# Tuning a minibinder against a peptidyl-carrier protein

The target, a peptidyl-carrier protein from an actinomycete nonribosomal peptide synthetase: MTDQSRADRTTVVAVVEEIWRDVLDVPSGYEDATFIELNGQSITAVLIVNRIEEELGVVVDIGELFEDPRLDQFIEHVARLSRESLADR

The starting design, a 91-residue minibinder: SRRVFERLVEAFIIYLRETLGQEIDLEDVSEQVENLSEYGEEYRDDEAVDEAMEAVEEFFEEIENGEIPLDEETQEELAALLEELLAALRA

Backbone model:
Amino acid sequence: MTDQSRADRTTVVAVVEEIWRDVLDVPSGYEDATFIELNGQSITAVLIVNRIEEELGVVVDIGELFEDPRLDQFIEHVARLSRESLADR
Amino acid sequence: SRRVFERLVEAFIIYLRETLGQEIDLEDVSEQVENLSEYGEEYRDDEAVDEAMEAVEEFFEEIENGEIPLDEETQEELAALLEELLAALRA
Repeated sequence: MTDQSRADRTTVVAVVEEIWRDVLDVPSGYEDATFIELNGQSITAVLIVNRIEEELGVVVDIGELFEDPRLDQFIEHVARLSRESLADR
Repeated sequence: SRRVFERLVEAFIIYLRETLGQEIDLEDVSEQVENLSEYGEEYRDDEAVDEAMEAVEEFFEEIENGEIPLDEETQEELAALLEELLAALRA
């Protein structure tokens, strides 16, 4: 299991990508699609955010997904929150 | 978990507020009520949560049965009932 208190960027990228693909049922090659384009809904947003907190210890505001990000934009946001969380401890 | 349930309530309130004045699909609202019922079942041993959830379910049933319309006024009432549920979860 990954050390939840000190997740680095490589871990954040891998974990968030896996969660996003699994929850949204994303086919290979759809890296540029946005949350809404992938048929993102309230339940999928909640499941993504919940799994991120469980696996990375990062608390993400569910409203970030409703702003309709691409995966790369969402990963950058989570990575930033992860760095800020460590700084605030 | 209780945190998932709380997040679903928040998401539903956001949905209702962002869609005020728009035509929305009854099925989308129904799905969200069903998700709340499913994820909230285990927290209804708390009387305040049970009563608030029951109010949401009973009000939505009137919309679903066609007794009252799905419109801006009923969306606002549904959101108010969900705020009470959220308050009960946070008490």

The site on the target ran from a loop holding Gln41, along a helix bearing Ser42, Ile43, Val46, Asn50 and Glu53, to a second helical patch at Ile62, Gly63 and Phe66. The binder faced it with helices 1 and 2. Each mutant was made from the best design so far, called the parent sequence. All structures and binding outcomes here were predicted by computer, and none was measured.

## 1. A11S

Predicted binding after A11S was reduced. In the parent sequence, Ala11 on binder helix 1 rested against the target's Phe66, whereas the serine mutant could not be placed reliably on the target. A hydroxyl may be costly to bury beside an aromatic ring.

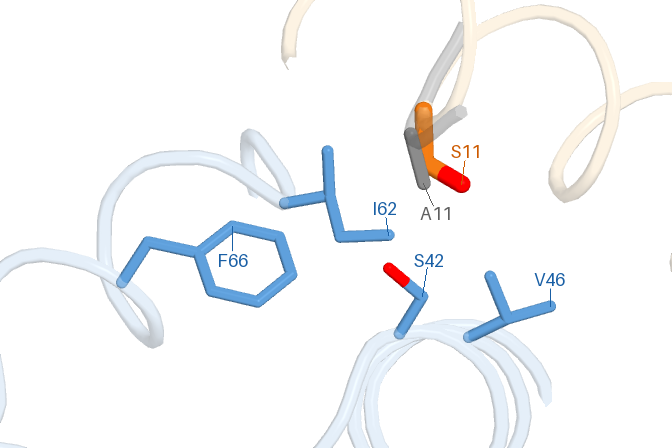
A11S near target Ser42, Val46, Ile62 and Phe66, with the old side chain in gray, the new one in orange and target residues in blue. The close-ups each come from a single predicted structure, whose polar contacts are dashed; the discussion ignores those that don't recur across predictions.

## 2. N35D

N35D was predicted to be a poorer binder than the parent sequence. Asn35, on binder helix 2, only grazed the target's Ile43, and the mutant had no dependable bound structure. So faint a contact explains little, though a charge may be unwelcome near that hydrophobic side chain.

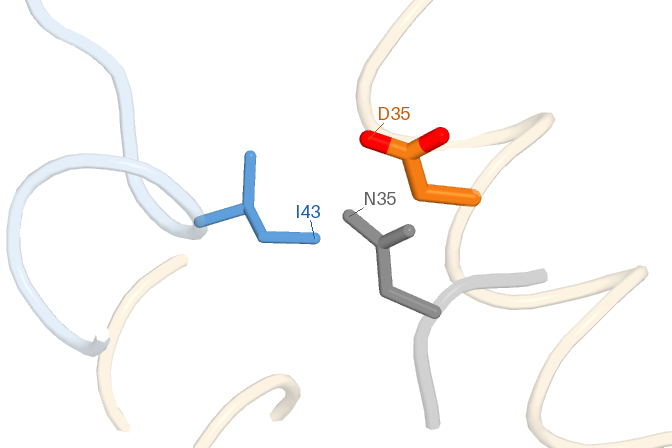
N35D beside target Ile43.

## 3. A11G

Compared with the parent sequence, A11G produced looser predicted binding. Glycine removed the methyl group that had met the target's Phe66, and the binding mode became uncertain. Serine and glycine are both less hydrophobic and less helix-friendly than alanine, so either property could account for both results.

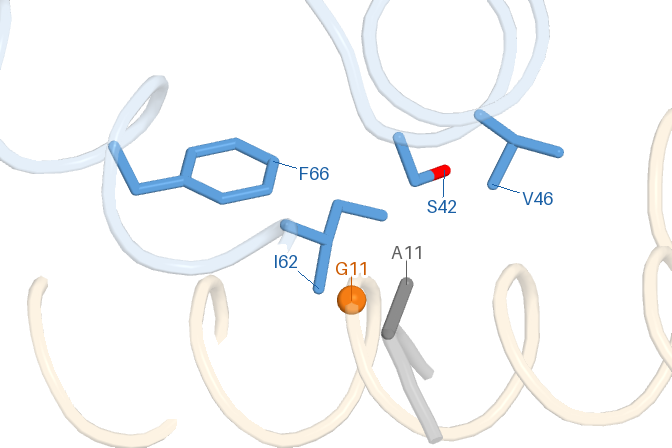
A11G with target Ser42, Val46, Ile62 and Phe66.

## 4. V4F

With V4F, the binder was expected to hold the target much more avidly. Val4, early in binder helix 1, had touched the target's Val46 and Asn50, while the phenylalanine lay against Val46 and Leu47, a more hydrophobic pair.

Further along the helix, binder Leu8 gained target Ser42, Ala11 gained Ile62, and Tyr15 gained Phe66. Binder Arg3 lost its packing and salt bridge with target Glu53, and Arg7 left Val49. The benefit may therefore have come from reseating the whole helix. V4F joined the parent sequence.

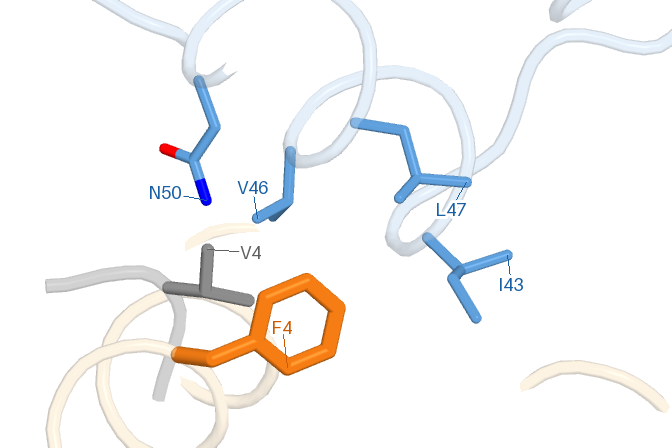
V4F among target Ile43, Val46, Leu47 and Asn50.

## 5. L8Y

Modelled binding after L8Y fell sharply. Leu8, on binder helix 1, had sat against the target's Ser42 and Ile43. Tyrosine kept both and added Val46, and the salt bridge from binder Arg3 to target Glu53 returned. On binder helix 2, however, Glu31 lost its hydrogen bond to target Gln41 and Gln32 stopped packing on Ser42. The larger ring may have wedged that helix away.

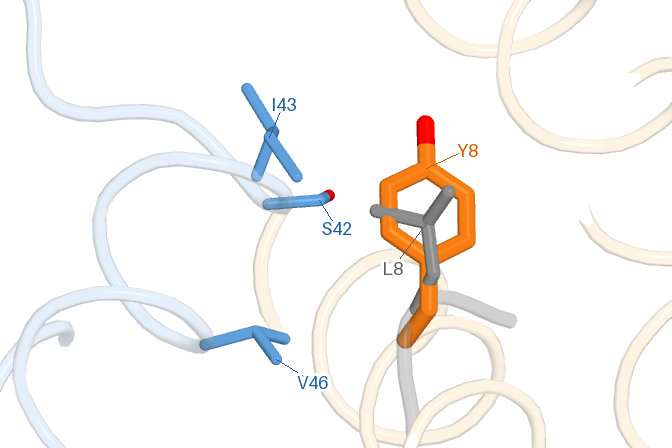
L8Y against target Ser42, Ile43 and Val46.

## 6. D28F

D28F was predicted to be a far poorer binder than the parent sequence. Asp28, on binder helix 2, had formed a hydrogen bond with the target's Gln41. Phenylalanine cannot make that bond, and no trustworthy complex emerged. This polar loop seemed a poor home for a large nonpolar ring.

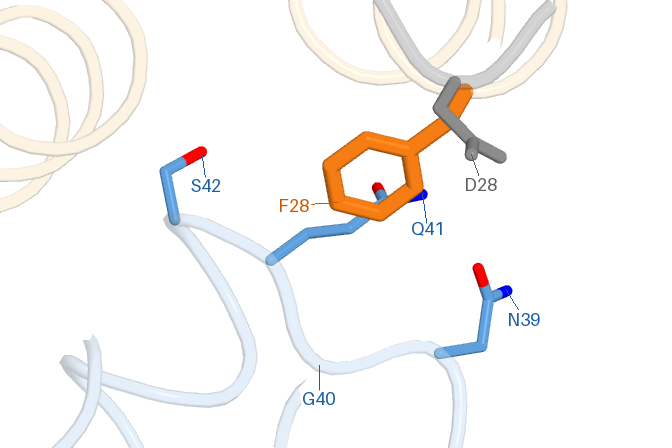
D28F, laid onto the parent's pose, near target Asn39, Gly40, Gln41 and Ser42.

## 7. F4N

Against the parent sequence, F4N gave much looser computed binding. The binder's Phe4 had covered the target's Val46 and Leu47, and with asparagine the position of the binder was no longer well defined. This parent may have depended on that hydrophobic cover, and asparagine is also a weak helix former.

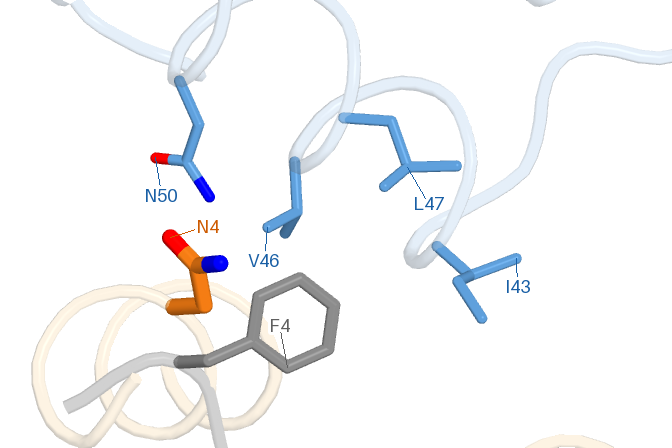
F4N with target Ile43, Val46, Leu47 and Asn50.

## 8. I14Y

With I14Y, the modelled binder gripped the target far more avidly. Ile14, on binder helix 1, had reached only the target's Phe66, but tyrosine spread across Ile62, Gly63 and Phe66. Glycine has no side chain, which plausibly left room for a flat ring.

Binder Leu8 also picked up target Val46, and Ala11 picked up Phe66. In exchange, binder Phe4 lost target Leu47 and Glu31 lost its hydrogen bond to Gln41. The parent sequence became V4F/I14Y.

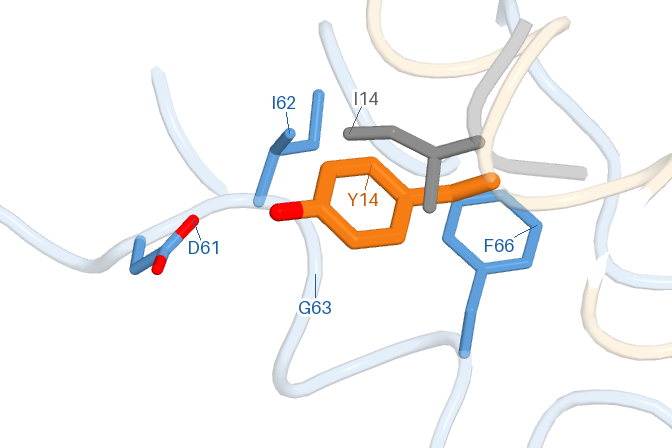
I14Y by target Asp61, Ile62, Gly63 and Phe66.

## 9. E10P

Predicted binding after E10P was about unchanged. Glu10, on binder helix 1, had leaned on the target's Ile62 while sitting near the like-charged Asp61. Proline made no lasting contact. Relief from repulsion may have offset the lost packing and proline's usual cost in a helix. The replacement was not kept.

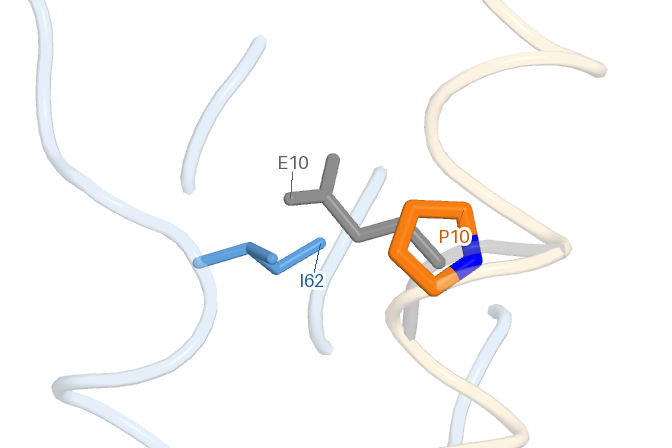
E10P next to target Ile62.

## 10. F12V

F12V came out as a much poorer predicted binder than the parent sequence. At this position on binder helix 1, both side chains merely brushed the target's Ser42, so direct contact did not explain the drop. Elsewhere, binder Tyr15 and Glu18 lost target Phe66 and Asp28 lost its hydrogen bond to Gln41, although Phe4 gained Leu47 and Arg7 gained Val49. Phe12 may have braced the binder's own fold.

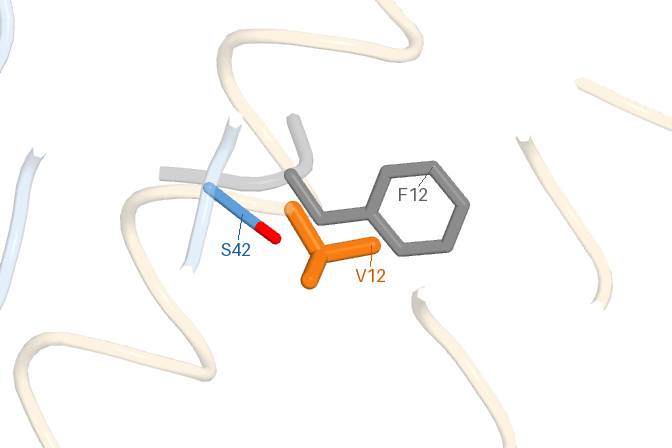
F12V near target Ser42.

## 11. F4T

Compared with the parent sequence, F4T produced roughly equivalent predicted binding. The binder gave up Phe4's packing on target Val46 for a threonine hydrogen bond to Asn50. Binder Arg7 also lost Val46, while Asp28 began packing on Gln41.

The new bond may have paid for the ring, or position 4 may have mattered less once Tyr14 was present. Asparagine had been tried in an earlier parent, so the two polar replacements were not directly comparable. Phe4 stayed.

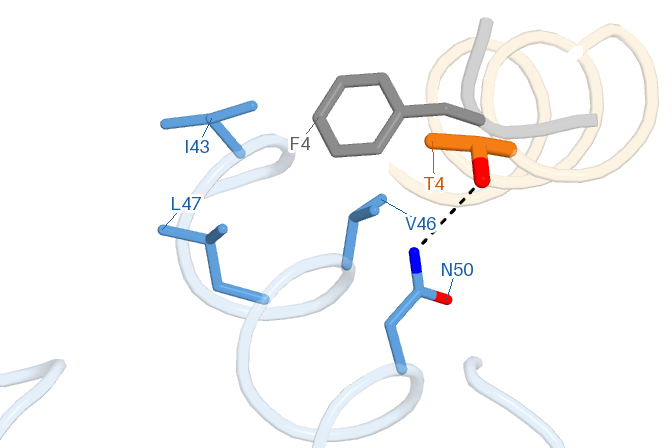
F4T among target Ile43, Val46, Leu47 and Asn50.

## 12. F4W

With F4W, the binder was expected to engage the target much as before. Tryptophan kept Phe4's contact with target Val46 and extended to Ile43. The position evidently had room for a larger ring, but the extra coverage earned nothing, and the parent sequence was retained.

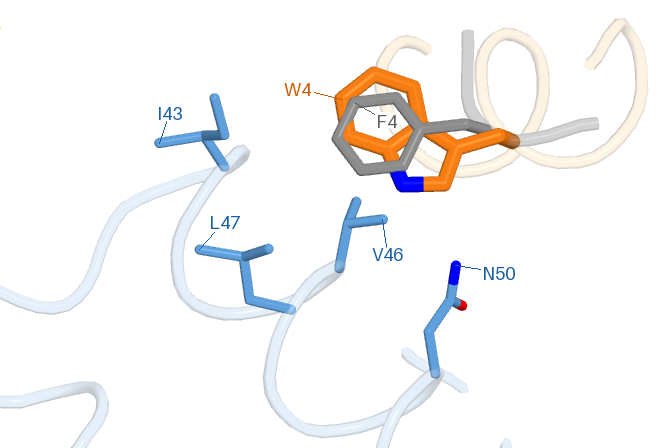
F4W with target Ile43, Val46, Leu47 and Asn50.

## 13. Q32H

Computed binding after Q32H was greatly reduced. Gln32, on binder helix 2, had packed against the target's Gln41 and Ser42 and hydrogen-bonded to both the side chain and backbone of Ser42. Histidine still touched and bonded to Ser42, but lost the backbone bond and Gln41.

Binder Tyr14 also lost target Ile62, and Tyr15 and Glu18 lost Phe66, while Phe4 regained Leu47. Glutamine's flexible amide probably fixed the binder's position in a way the rigid ring could not.

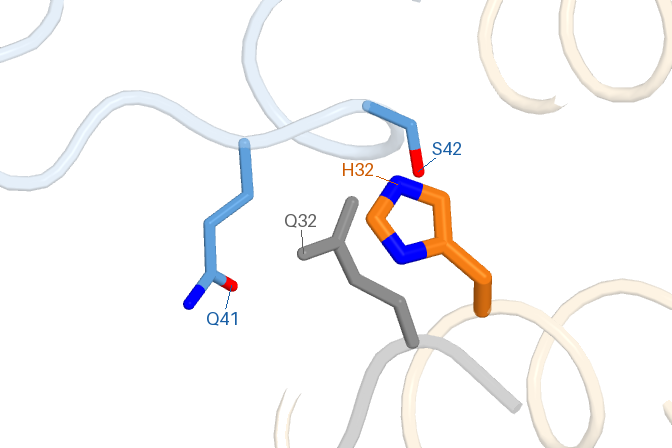
Q32H at target Gln41 and Ser42.

## 14. E18A

E18A was predicted to be a better binder than the parent sequence. Both glutamate and alanine at this spot on binder helix 1 touched the target's Phe66, so the contacts alone gave no reason for the gain. Removing a charge beside the ring may have helped, as may alanine's liking for helices. The parent sequence became V4F/I14Y/E18A.

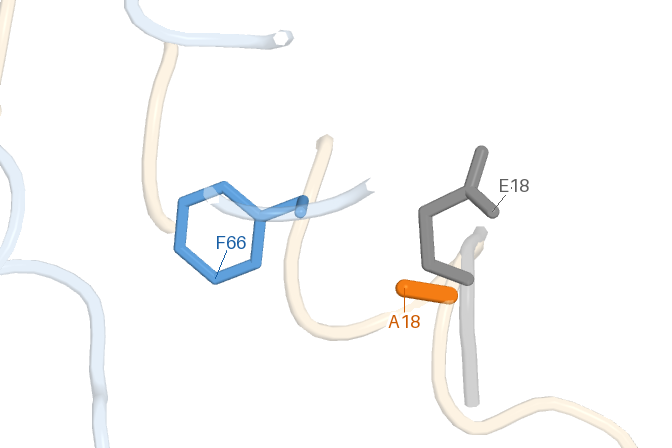
E18A beside target Phe66.

## 15. Y15S

Relative to the parent sequence, Y15S gave looser modelled binding. Tyr15, on binder helix 1, had spanned the target's Gln41 and Phe66. Serine kept only Phe66, and binder Asp28 lost its hydrogen bond to Gln41. The long ring seemed to link the target's loop with its aromatic patch, so Tyr15 stayed.

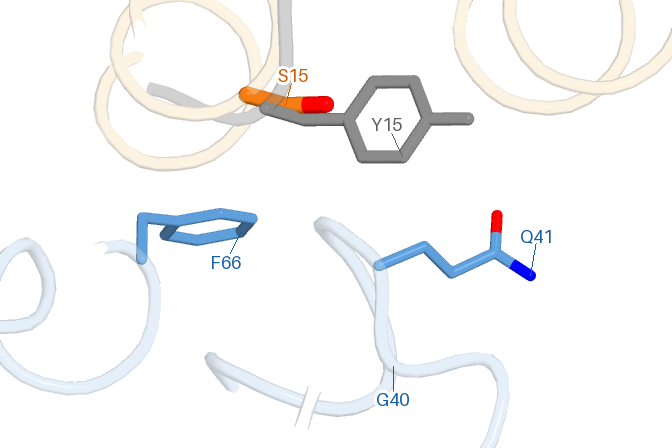
Y15S with target Gly40, Gln41 and Phe66.

## 16. F4W

With F4W, now in the parent carrying Ala18, predicted binding was about as avid as before. Tryptophan again added target Ile43 to the Val46 contact, and binder Asp28 gained packing on Gln41. Extra bulk here still brought no advantage, and the replacement was not adopted.

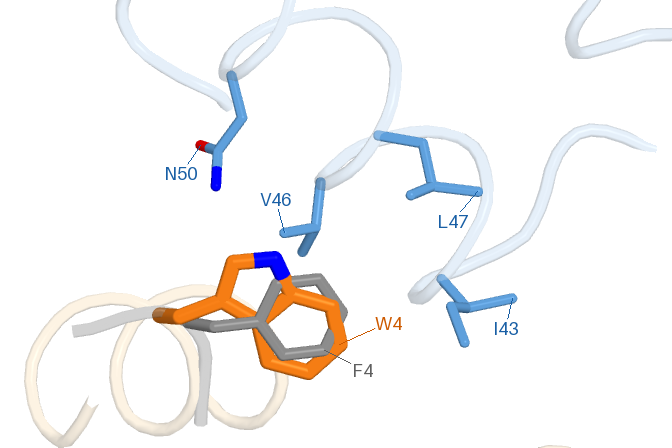
F4W in the Ala18 parent, with target Ile43, Val46, Leu47 and Asn50.

## What this target wants

The best design was V4F/I14Y/E18A, which had a confidently modelled interface and was predicted to bind far better than the start.

Its sequence: SRRFFERLVEAFIYYLRATLGQEIDLEDVSEQVENLSEYGEEYRDDEAVDEAMEAVEEFFEEIENGEIPLDEETQEELAALLEELLAALRA

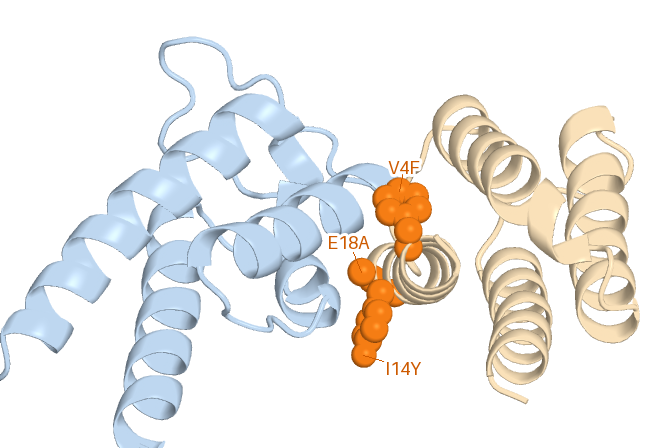
The final complex, with the target in pale blue, the binder in pale orange and the changed side chains as orange spheres.

The predictions favored a nonpolar and aromatic surface around the target's Ile62, Gly63 and Phe66. On the binder, that meant tyrosines at 14 and 15 and alanines at 11 and 18. At the target's Gln41 and Ser42, they favored well-fitted hydrogen bonds from binder Asp28 and Gln32.

Over the target's Ile43 and Val46, they preferred leucine to tyrosine at binder position 8. Phenylalanine beat valine at position 4, where tryptophan and threonine did about as well once Tyr14 was in place. Binder Arg3 and Arg7 formed salt bridges with target Glu53, and Tyr39 covered Ile43, but none of these residues was varied.

The predictions disfavored serine or glycine at binder position 11, shrinking Phe12 or Tyr15, rings at 28 or 32 and, in the early parents where they were tried, asparagine at 4 and aspartate at 35. Added contact was most clearly rewarded around the target's Phe66, while several of the largest losses came with weakened hydrogen bonding at Gln41 and Ser42.